Interviewer: How does a nanobody grip a surface where oily and aromatic side chains sit among charged ones? That is the problem posed by this site, formed by helices, a strand and loops of the addiction module toxin RelE from the Terrabacteria group.

The target sequence is: MIEIEWTEDSKDDYEKLEGSQRVFVDKAIARIKVHGMNAGESLSGNLTGCNKLKNKKMGLRVIFREVEGKVEVIQIIVIGKRRNKLVYKTAAKRIK

The starting nanobody, numbered sequentially rather than by an antibody scheme, is: EVQLVESGGGLVQAGGSLRLSCVASGITLKDNILAWYRQPPGNERDWVATIHDGFTDYADSVKGRFTVSRDNAKNTLYLQMNSLEPEDTATYYCWDVLDDIWGQGTLVTVSS

Modelled complex:
Amino acid sequence: MIEIEWTEDSKDDYEKLEGSQRVFVDKAIARIKVHGMNAGESLSGNLTGCNKLKNKKMGLRVIFREVEGKVEVIQIIVIGKRRNKLVYKTAAKRIK
Amino acid sequence: EVQLVESGGGLVQAGGSLRLSCVASGITLKDNILAWYRQPPGNERDWVATIHDGFTDYADSVKGRFTVSRDNAKNTLYLQMNSLEPEDTATYYCWDVLDDIWGQGTLVTVSS
């Protein structure tokens, strides 16, 4: 199983989750521990090298990348009425 | 056989302490994501605590009173519950997130 690393920013994102959001994210992290970067969908552009796992109904995304044989959770995104492109700009800043 | 078995529940007076155990068999808890949930009588199952690689997180209602921990050698998840309140009365369940397996639950009753 793959070890998961958390940044201060992604821990803050995680700690704000409630109810079913937390259940989904915990299951997403479990899938990443089993499948690594084979989990989810690859991203491109400023997030090349990152993957996401999403729940469209909840507007949730988990953004992650491989770092030295581990997986780092970069961001957990809650998309309500916001545009998708604006939300992903934060993830690109976090990986710099 | 794959099982999670909770124990350590019971009747305790307010202000008291209990330690719940969740023993796994047929699966390993090492490197797993593990959680405690509770279901108060007549209510939905509520999140209590989660242990991840490198950190733990707690519901606001239990922060500072409850501690989640894992003993990999004993394949056991623990929940130390201090300063118990009547509102902590519930059936407590452990959840192995990786394998998506729940225990059967252990009842905690906190009397005033």

Designer: It must cover the nonpolar patches while giving buried polar groups partners. All structures and binding effects here are computed, not measured. Each variant is compared with the parent sequence, the best design up to that point, and replaces it only by improving on it.

Interviewer: In CDR1, binder Ile33 rests against target Ile29, Ala30 and Lys33. Is I33F predicted to bind better or worse?

Designer: Far worse. No reliable bound arrangement emerges, so I can only infer that the ring is too bulky to sit against this helix.

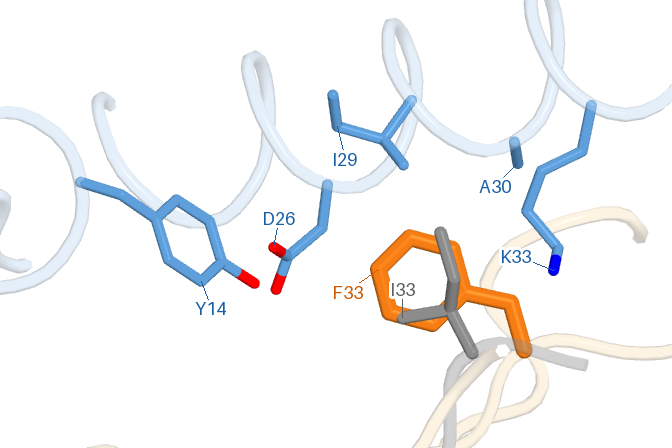
I33F is shown near target Ile29, Ala30 and Lys33, with the old side chain gray, the new one orange and target residues blue. The close-ups each come from a single predicted structure, whose polar contacts are dashed; the text goes by what most predictions agree on, which may be fewer bonds.

Interviewer: Pair I33F with T50F, in CDR2, where the threonine grazes target Tyr14 and Asp26. What is the expected outcome?

Designer: Binding is likely much impaired, again without a dependable pose. I33F does that alone, so we learn little about T50F.

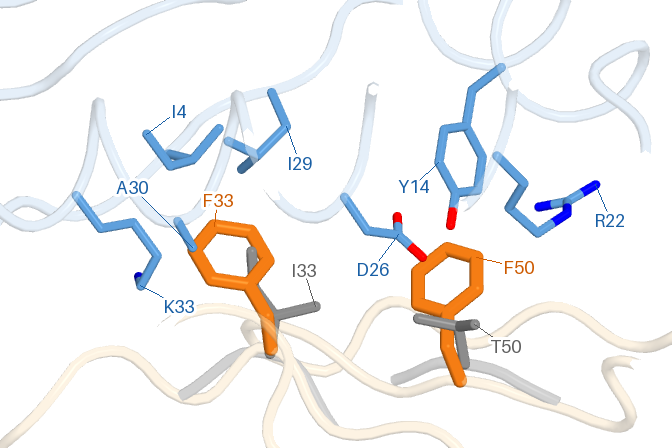
I33F and T50F are overlaid on the parent pose near target Tyr14, Asp26 and Ile29.

Interviewer: Take I33L, D53F, F55W and L98D. Binder Asp53 hydrogen-bonds to the backbone of target Ile4 and forms a salt bridge with Lys33. Binder Phe55 meets target Trp6, Lys11 and Tyr14, while Leu98, in CDR3, meets target Met1, Ala30 and Val34. Does this damage binding?

Designer: It does, severely, in the prediction, and the placement is uncertain. Removing Asp53's polar links or putting charge on a nonpolar patch could each be costly, but the four changes cannot be separated.

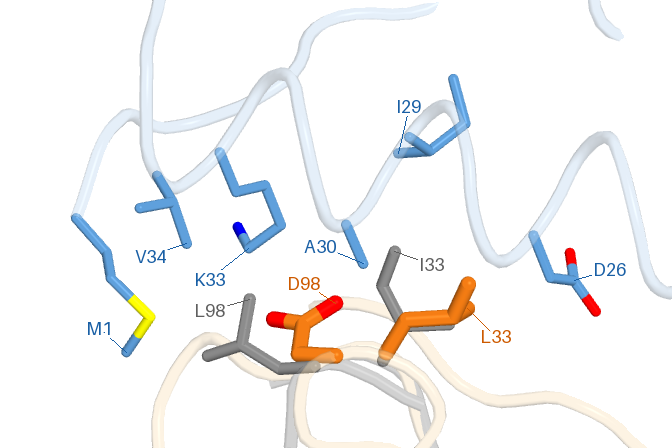
L98D and I33L are overlaid on the parent pose near target Met1, Ile29, Ala30 and Val34.

Interviewer: Are I33T and F55S neutral, given those residues' contacts with the target helix and aromatic patch?

Designer: No, they are predicted to be very detrimental, with no trustworthy complex. Small hydroxyl side chains probably give up too much nonpolar contact.

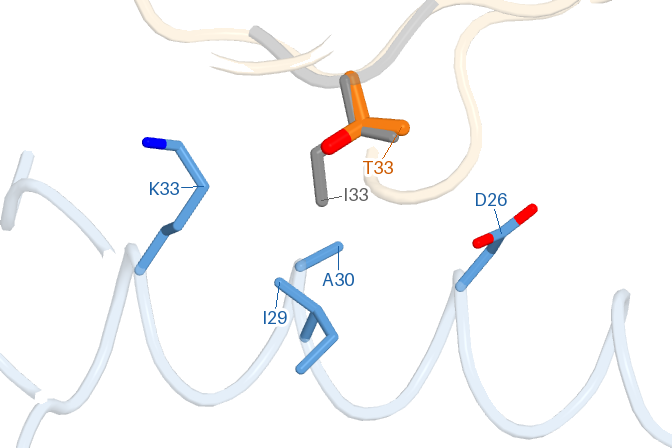
I33T is overlaid on the parent pose near target Ile29, Ala30 and Lys33.

Interviewer: Binder Gly54 only brushes target Lys11. Does G54R bind better or worse?

Designer: Far worse, by prediction, and no clear pose is found. Contacts don't explain it, though the loop may need glycine's backbone freedom.

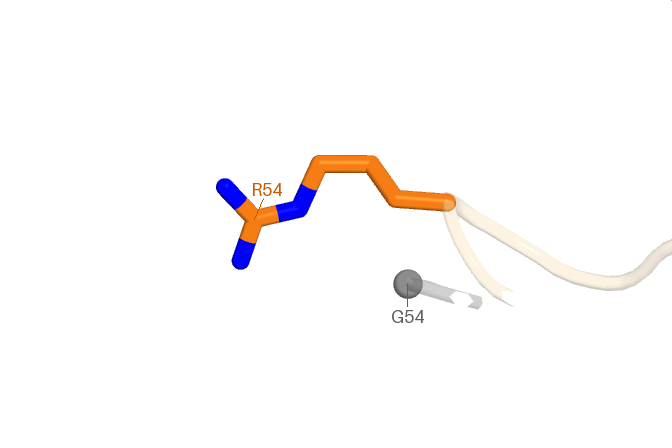
G54R is overlaid on the parent pose, with no target residue close enough to draw.

Interviewer: What do you expect from I33V, at the position touching target Ile29, Ala30 and Lys33?

Designer: Binding is likely much improved, and this becomes the parent sequence. Val33 itself contacts just target Ala30, but binder Thr50 gains a hydrogen bond to target Asp26, and binder His52 now reaches Asp26 and Ile29 with its packing. Removing one methyl group seemingly lets the neighbors settle closer.

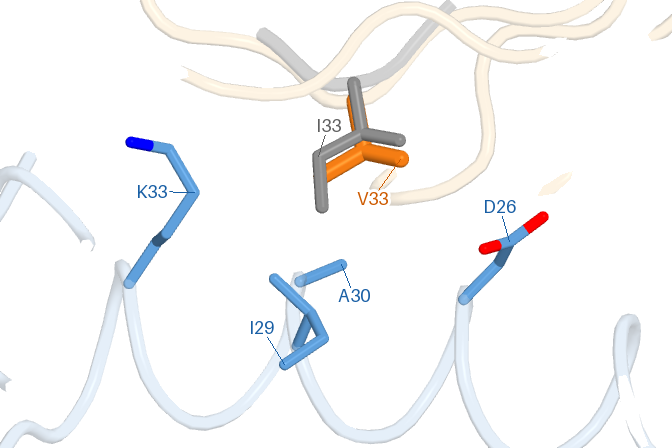
I33V is shown with target Asp26, Ile29, Ala30 and Lys33.

Interviewer: Binder His52 lies against target Trp6, Tyr14, Asp26 and Ile29, hydrogen-bonding to Tyr14 and Asp26. Does H52M hurt binding?

Designer: It does; predicted binding suffers greatly. Methionine retains only the packing against Trp6 and Tyr14. Binder Thr50 also loses its hydrogen bond, and binder Asp31 and Asp53 lose contact with target Met1 and Glu3, respectively. The flexible chain apparently offers nothing to offset those losses.

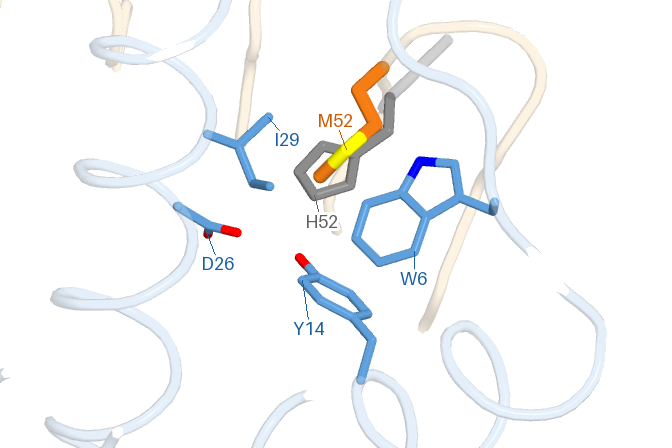
H52M is shown with target Trp6, Tyr14, Asp26 and Ile29.

Interviewer: Binder Asp31 touches target Met1 and makes a backbone hydrogen bond to Lys33, while binder Asn32 skims Met1. Are D31G and N32M neutral?

Designer: No, they are computed to be beneficial, and both are carried forward. Gly31 keeps the hydrogen bond, which needs no side chain. Met32 now lies against target Met1, while binder Leu98 lets go of it. Pairing two methionines may help, but neither change is isolated.

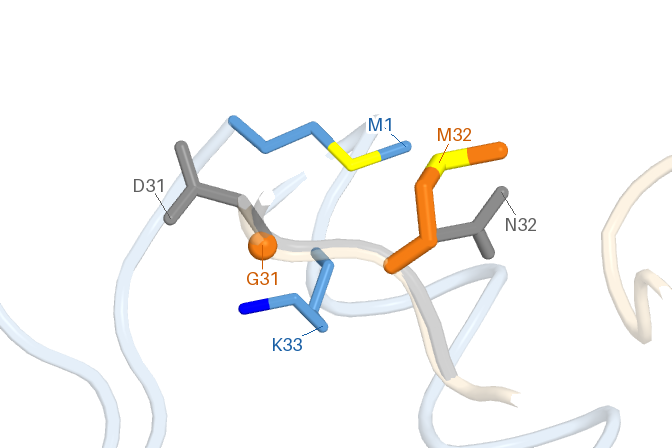
D31G and N32M are shown with target Met1 and Lys33.

Interviewer: Consider V33I, T50I, D53P and L98V. In the parent, Val33 meets target Asp26, Ile29 and Ala30, Thr50 bonds to Asp26, Asp53 holds Glu3, Ile4 and Lys33, and Leu98 covers Ala30 and Val34. Better or worse?

Designer: Far worse, the prediction says. Binder Ile33 loses target Asp26, Ile50 touches Tyr14 and Asp26 without hydrogen bonding, and Val98 trades Val34 for Lys33. Pro53 makes only glancing contacts. The lost hydrogen bonds and salt bridge probably contribute, as may undoing the valine at binder position 33.

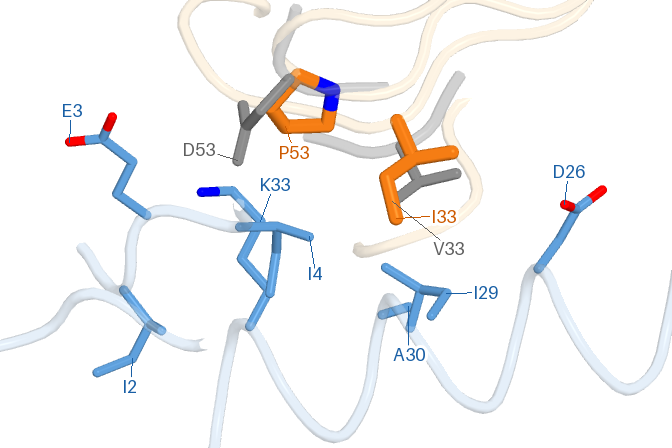
V33I and D53P are shown with target Glu3, Ile4, Ile29, Ala30 and Lys33.

Interviewer: What is expected of G31N and L98E, where the glycine bonds to target Lys33 and the leucine covers Ala30 and Val34?

Designer: Binding is likely impaired. Binder Asn31 preserves the backbone bond, while Glu98 touches target Met1 and Ala30 but leaves Val34. A carboxylate plausibly suits that nonpolar patch poorly, though G31N may share the blame.

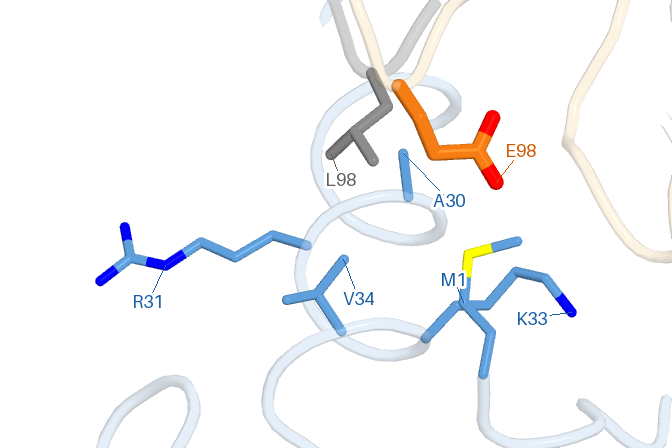
L98E is shown with target Met1, Ala30 and Val34.

Interviewer: Now D53N, G54N, W95Y and L98I. Binder Asp53 pairs with target Lys33, Gly54 is near Lys11, Trp95 leans on Lys27, and Leu98 on Ala30 and Val34. Is binding damaged?

Designer: Yes, heavily, in the model, which finds no convincing pose. Asparagine cannot form a salt bridge, and the loop loses its glycine, but no single cause stands out.

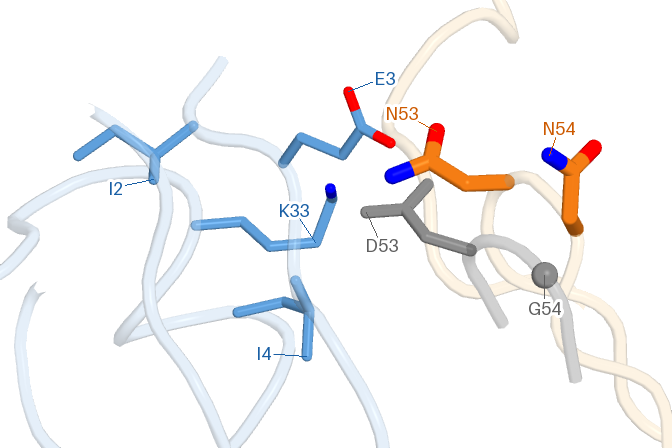
D53N and G54N are overlaid on the parent pose near target Glu3, Ile4 and Lys33.

Interviewer: Binder Thr50 hydrogen-bonds to target Asp26. Is T50K neutral?

Designer: No, it is predicted to be strongly detrimental, leaving the binding mode unresolved. Lysine complements the acid's charge, but may be too long for this spot.

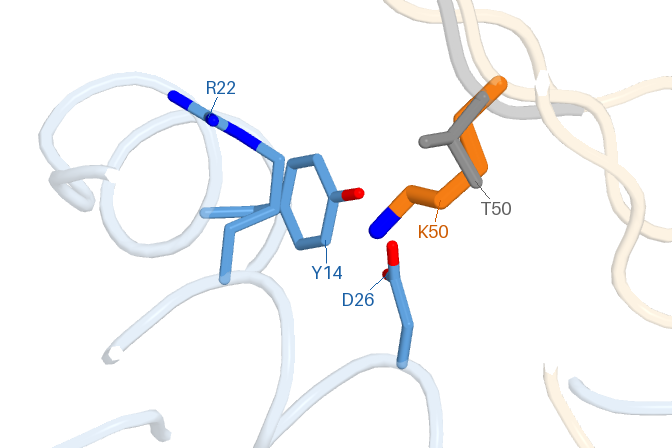
T50K is overlaid on the parent pose near target Tyr14, Arg22 and Asp26.

Interviewer: With F55Y and L98F, we alter the ring on target Trp6, Lys11 and Tyr14, and the leucine on Ala30 and Val34. Better or worse?

Designer: Far worse, as modelled, and the nanobody sits differently. Binder Phe98 takes over the patch around target Trp6 and Tyr14, while Tyr55 is left grazing Leu17, Glu18 and Arg22. That patch may attract rings, but the original arrangement is lost.

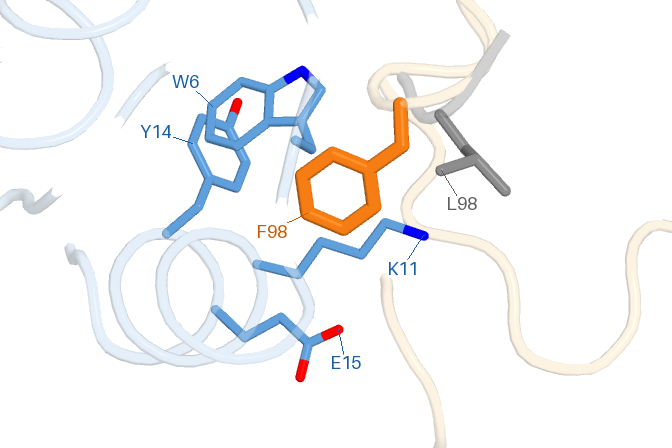
L98F is shown with target Trp6, Lys11, Tyr14 and Glu15, with the old binder laid onto the new pose.

Interviewer: V33W and L98D replace two residues flanking target Ala30. What is the expected result?

Designer: Binding is likely greatly impaired, with no credible placement. Tryptophan probably crowds the helix, and aspartate is a poor substitute for a nonpolar contact.

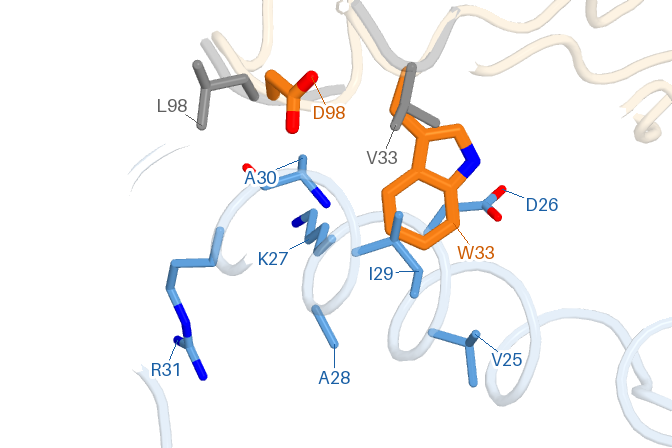
V33W and L98D are overlaid on the parent pose near target Asp26, Ile29 and Ala30.

Interviewer: Take G31E, D53N, G54R and F55I. Binder Gly31 and Asp53 engage target Lys33, Gly54 borders Lys11, and Phe55 covers the aromatic patch. Does binding suffer?

Designer: It is predicted to suffer badly, and the complex is poorly defined. G54R had that effect alone on the starting design, so the others are hard to judge.

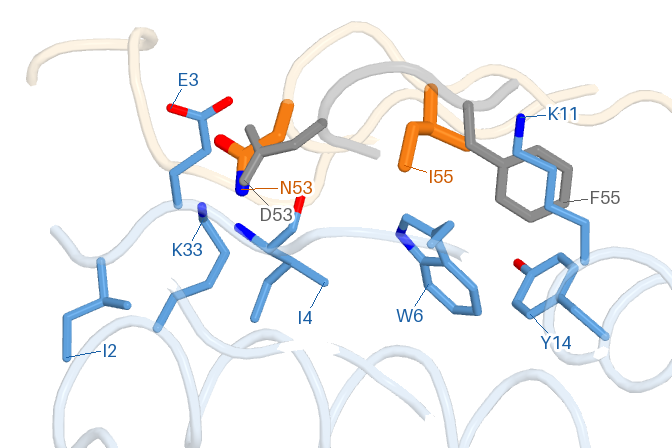
D53N and F55I are overlaid on the parent pose near target Ile4, Trp6, Tyr14 and Lys33.

Interviewer: Next are T28S, M32R, H52I and D57A. Binder Thr28 has no steady contact, Met32 touches target Met1, and His52 bonds to Tyr14 and Asp26. Binder Asp57 lies against target Tyr14 and close to the like-charged Glu15. Is the set neutral?

Designer: No, it is predicted to be beneficial, and all four enter the parent sequence. Binder Ser28 stays uninvolved, Arg32 keeps target Met1, Ile52 nestles against Ile4 and Ile29, and Ala57 keeps Tyr14. Binder Thr50 switches its hydrogen bond from target Asp26 to Tyr14, Trp95 gains Val23, and Asp53 loses some packing on Ile4.

Relieved charge repulsion and a better nonpolar fit may both help, though neither is isolated. His52's hydrogen bonds appear dispensable in this combination.

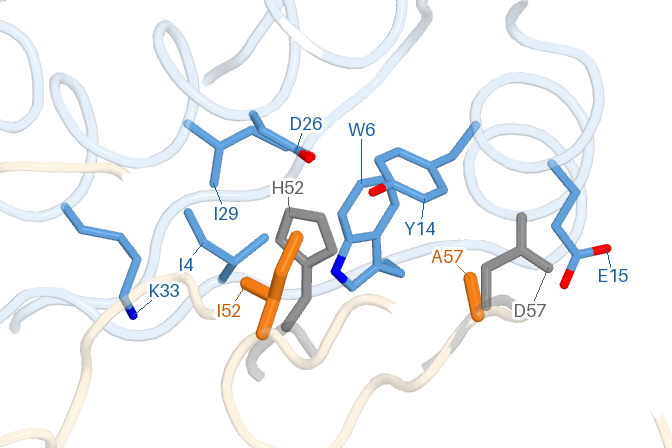
H52I and D57A are shown with target Ile4, Tyr14, Glu15 and Ile29.

Interviewer: Binder Thr50 now bonds to and rests on target Tyr14, while Leu98 still covers Ala30 and Val34. Are T50Y and L98Y better or worse?

Designer: Far worse, by prediction. Binder Tyr50 touches target Tyr14 and Arg22 and bonds to Asp26, and Tyr98 adds Arg31. Yet binder Val33 loses target Asp26, and Trp95 loses Val23. The larger rings may prop the surfaces apart.

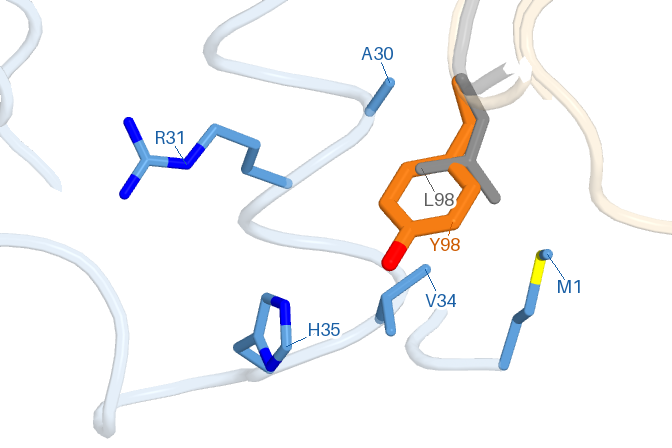
L98Y is shown with target Ala30, Arg31 and Val34.

Interviewer: What do you expect from T50K on this parent, where the threonine's partner is target Tyr14?

Designer: Binding is likely much impaired. Lysine does form a salt bridge with target Asp26, but the hydrogen bond to Tyr14 goes, as do the same Val33 and Trp95 contacts. Fit seems to matter more here than charge pairing.

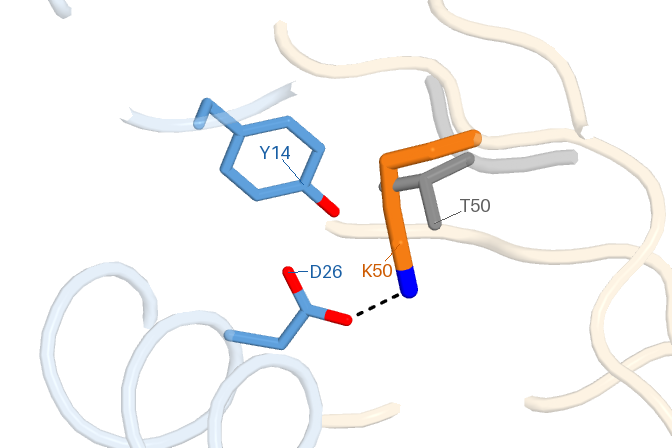
T50K is shown with target Tyr14 and Asp26.

Interviewer: Which design comes out best overall?

Designer: The one carrying T28S, D31G, N32R, I33V, H52I and D57A. It is predicted to bind far better than the start, with a confidently modelled interface.

Its sequence is: EVQLVESGGGLVQAGGSLRLSCVASGISLKGRVLAWYRQPPGNERDWVATIIDGFTAYADSVKGRFTVSRDNAKNTLYLQMNSLEPEDTATYYCWDVLDDIWGQGTLVTVSS

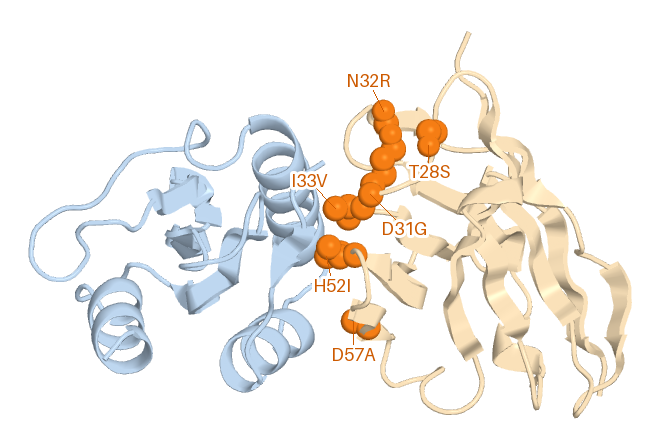
The final complex has the target in pale blue, the binder in pale orange and side chains differing from the start as orange spheres.

Interviewer: What does this target want from a binder?

Designer: The predictions favor compact side chains at the center: binder Val33 against target Asp26, Ile29 and Ala30, and Thr50 bonding to Tyr14. They also favor keeping Gly54. These positions have evidence from single changes.

With less certainty, they favor binder Ile52 against target Ile4 and Ile29, and an uncharged Ala57 near Glu15. Binder Asp53 and the Gly31 backbone hold target Lys33, with Asp53 also bonding to the Ile4 backbone. Around them, binder Phe55 covers target Trp6 and Tyr14, and Leu98 covers Ala30 and Val34. Binder Trp47, Trp95 and Val97 line the target helix from Arg22 to Ala30, though they are little tested.

The predictions argue against bulk at binder positions 33, 50 and 54 and, more tentatively, against methionine at 52 outside any compensating change, an acid at 98, or losing the aspartate at 53. A new salt bridge is unlikely to pay if it displaces the close packing around it.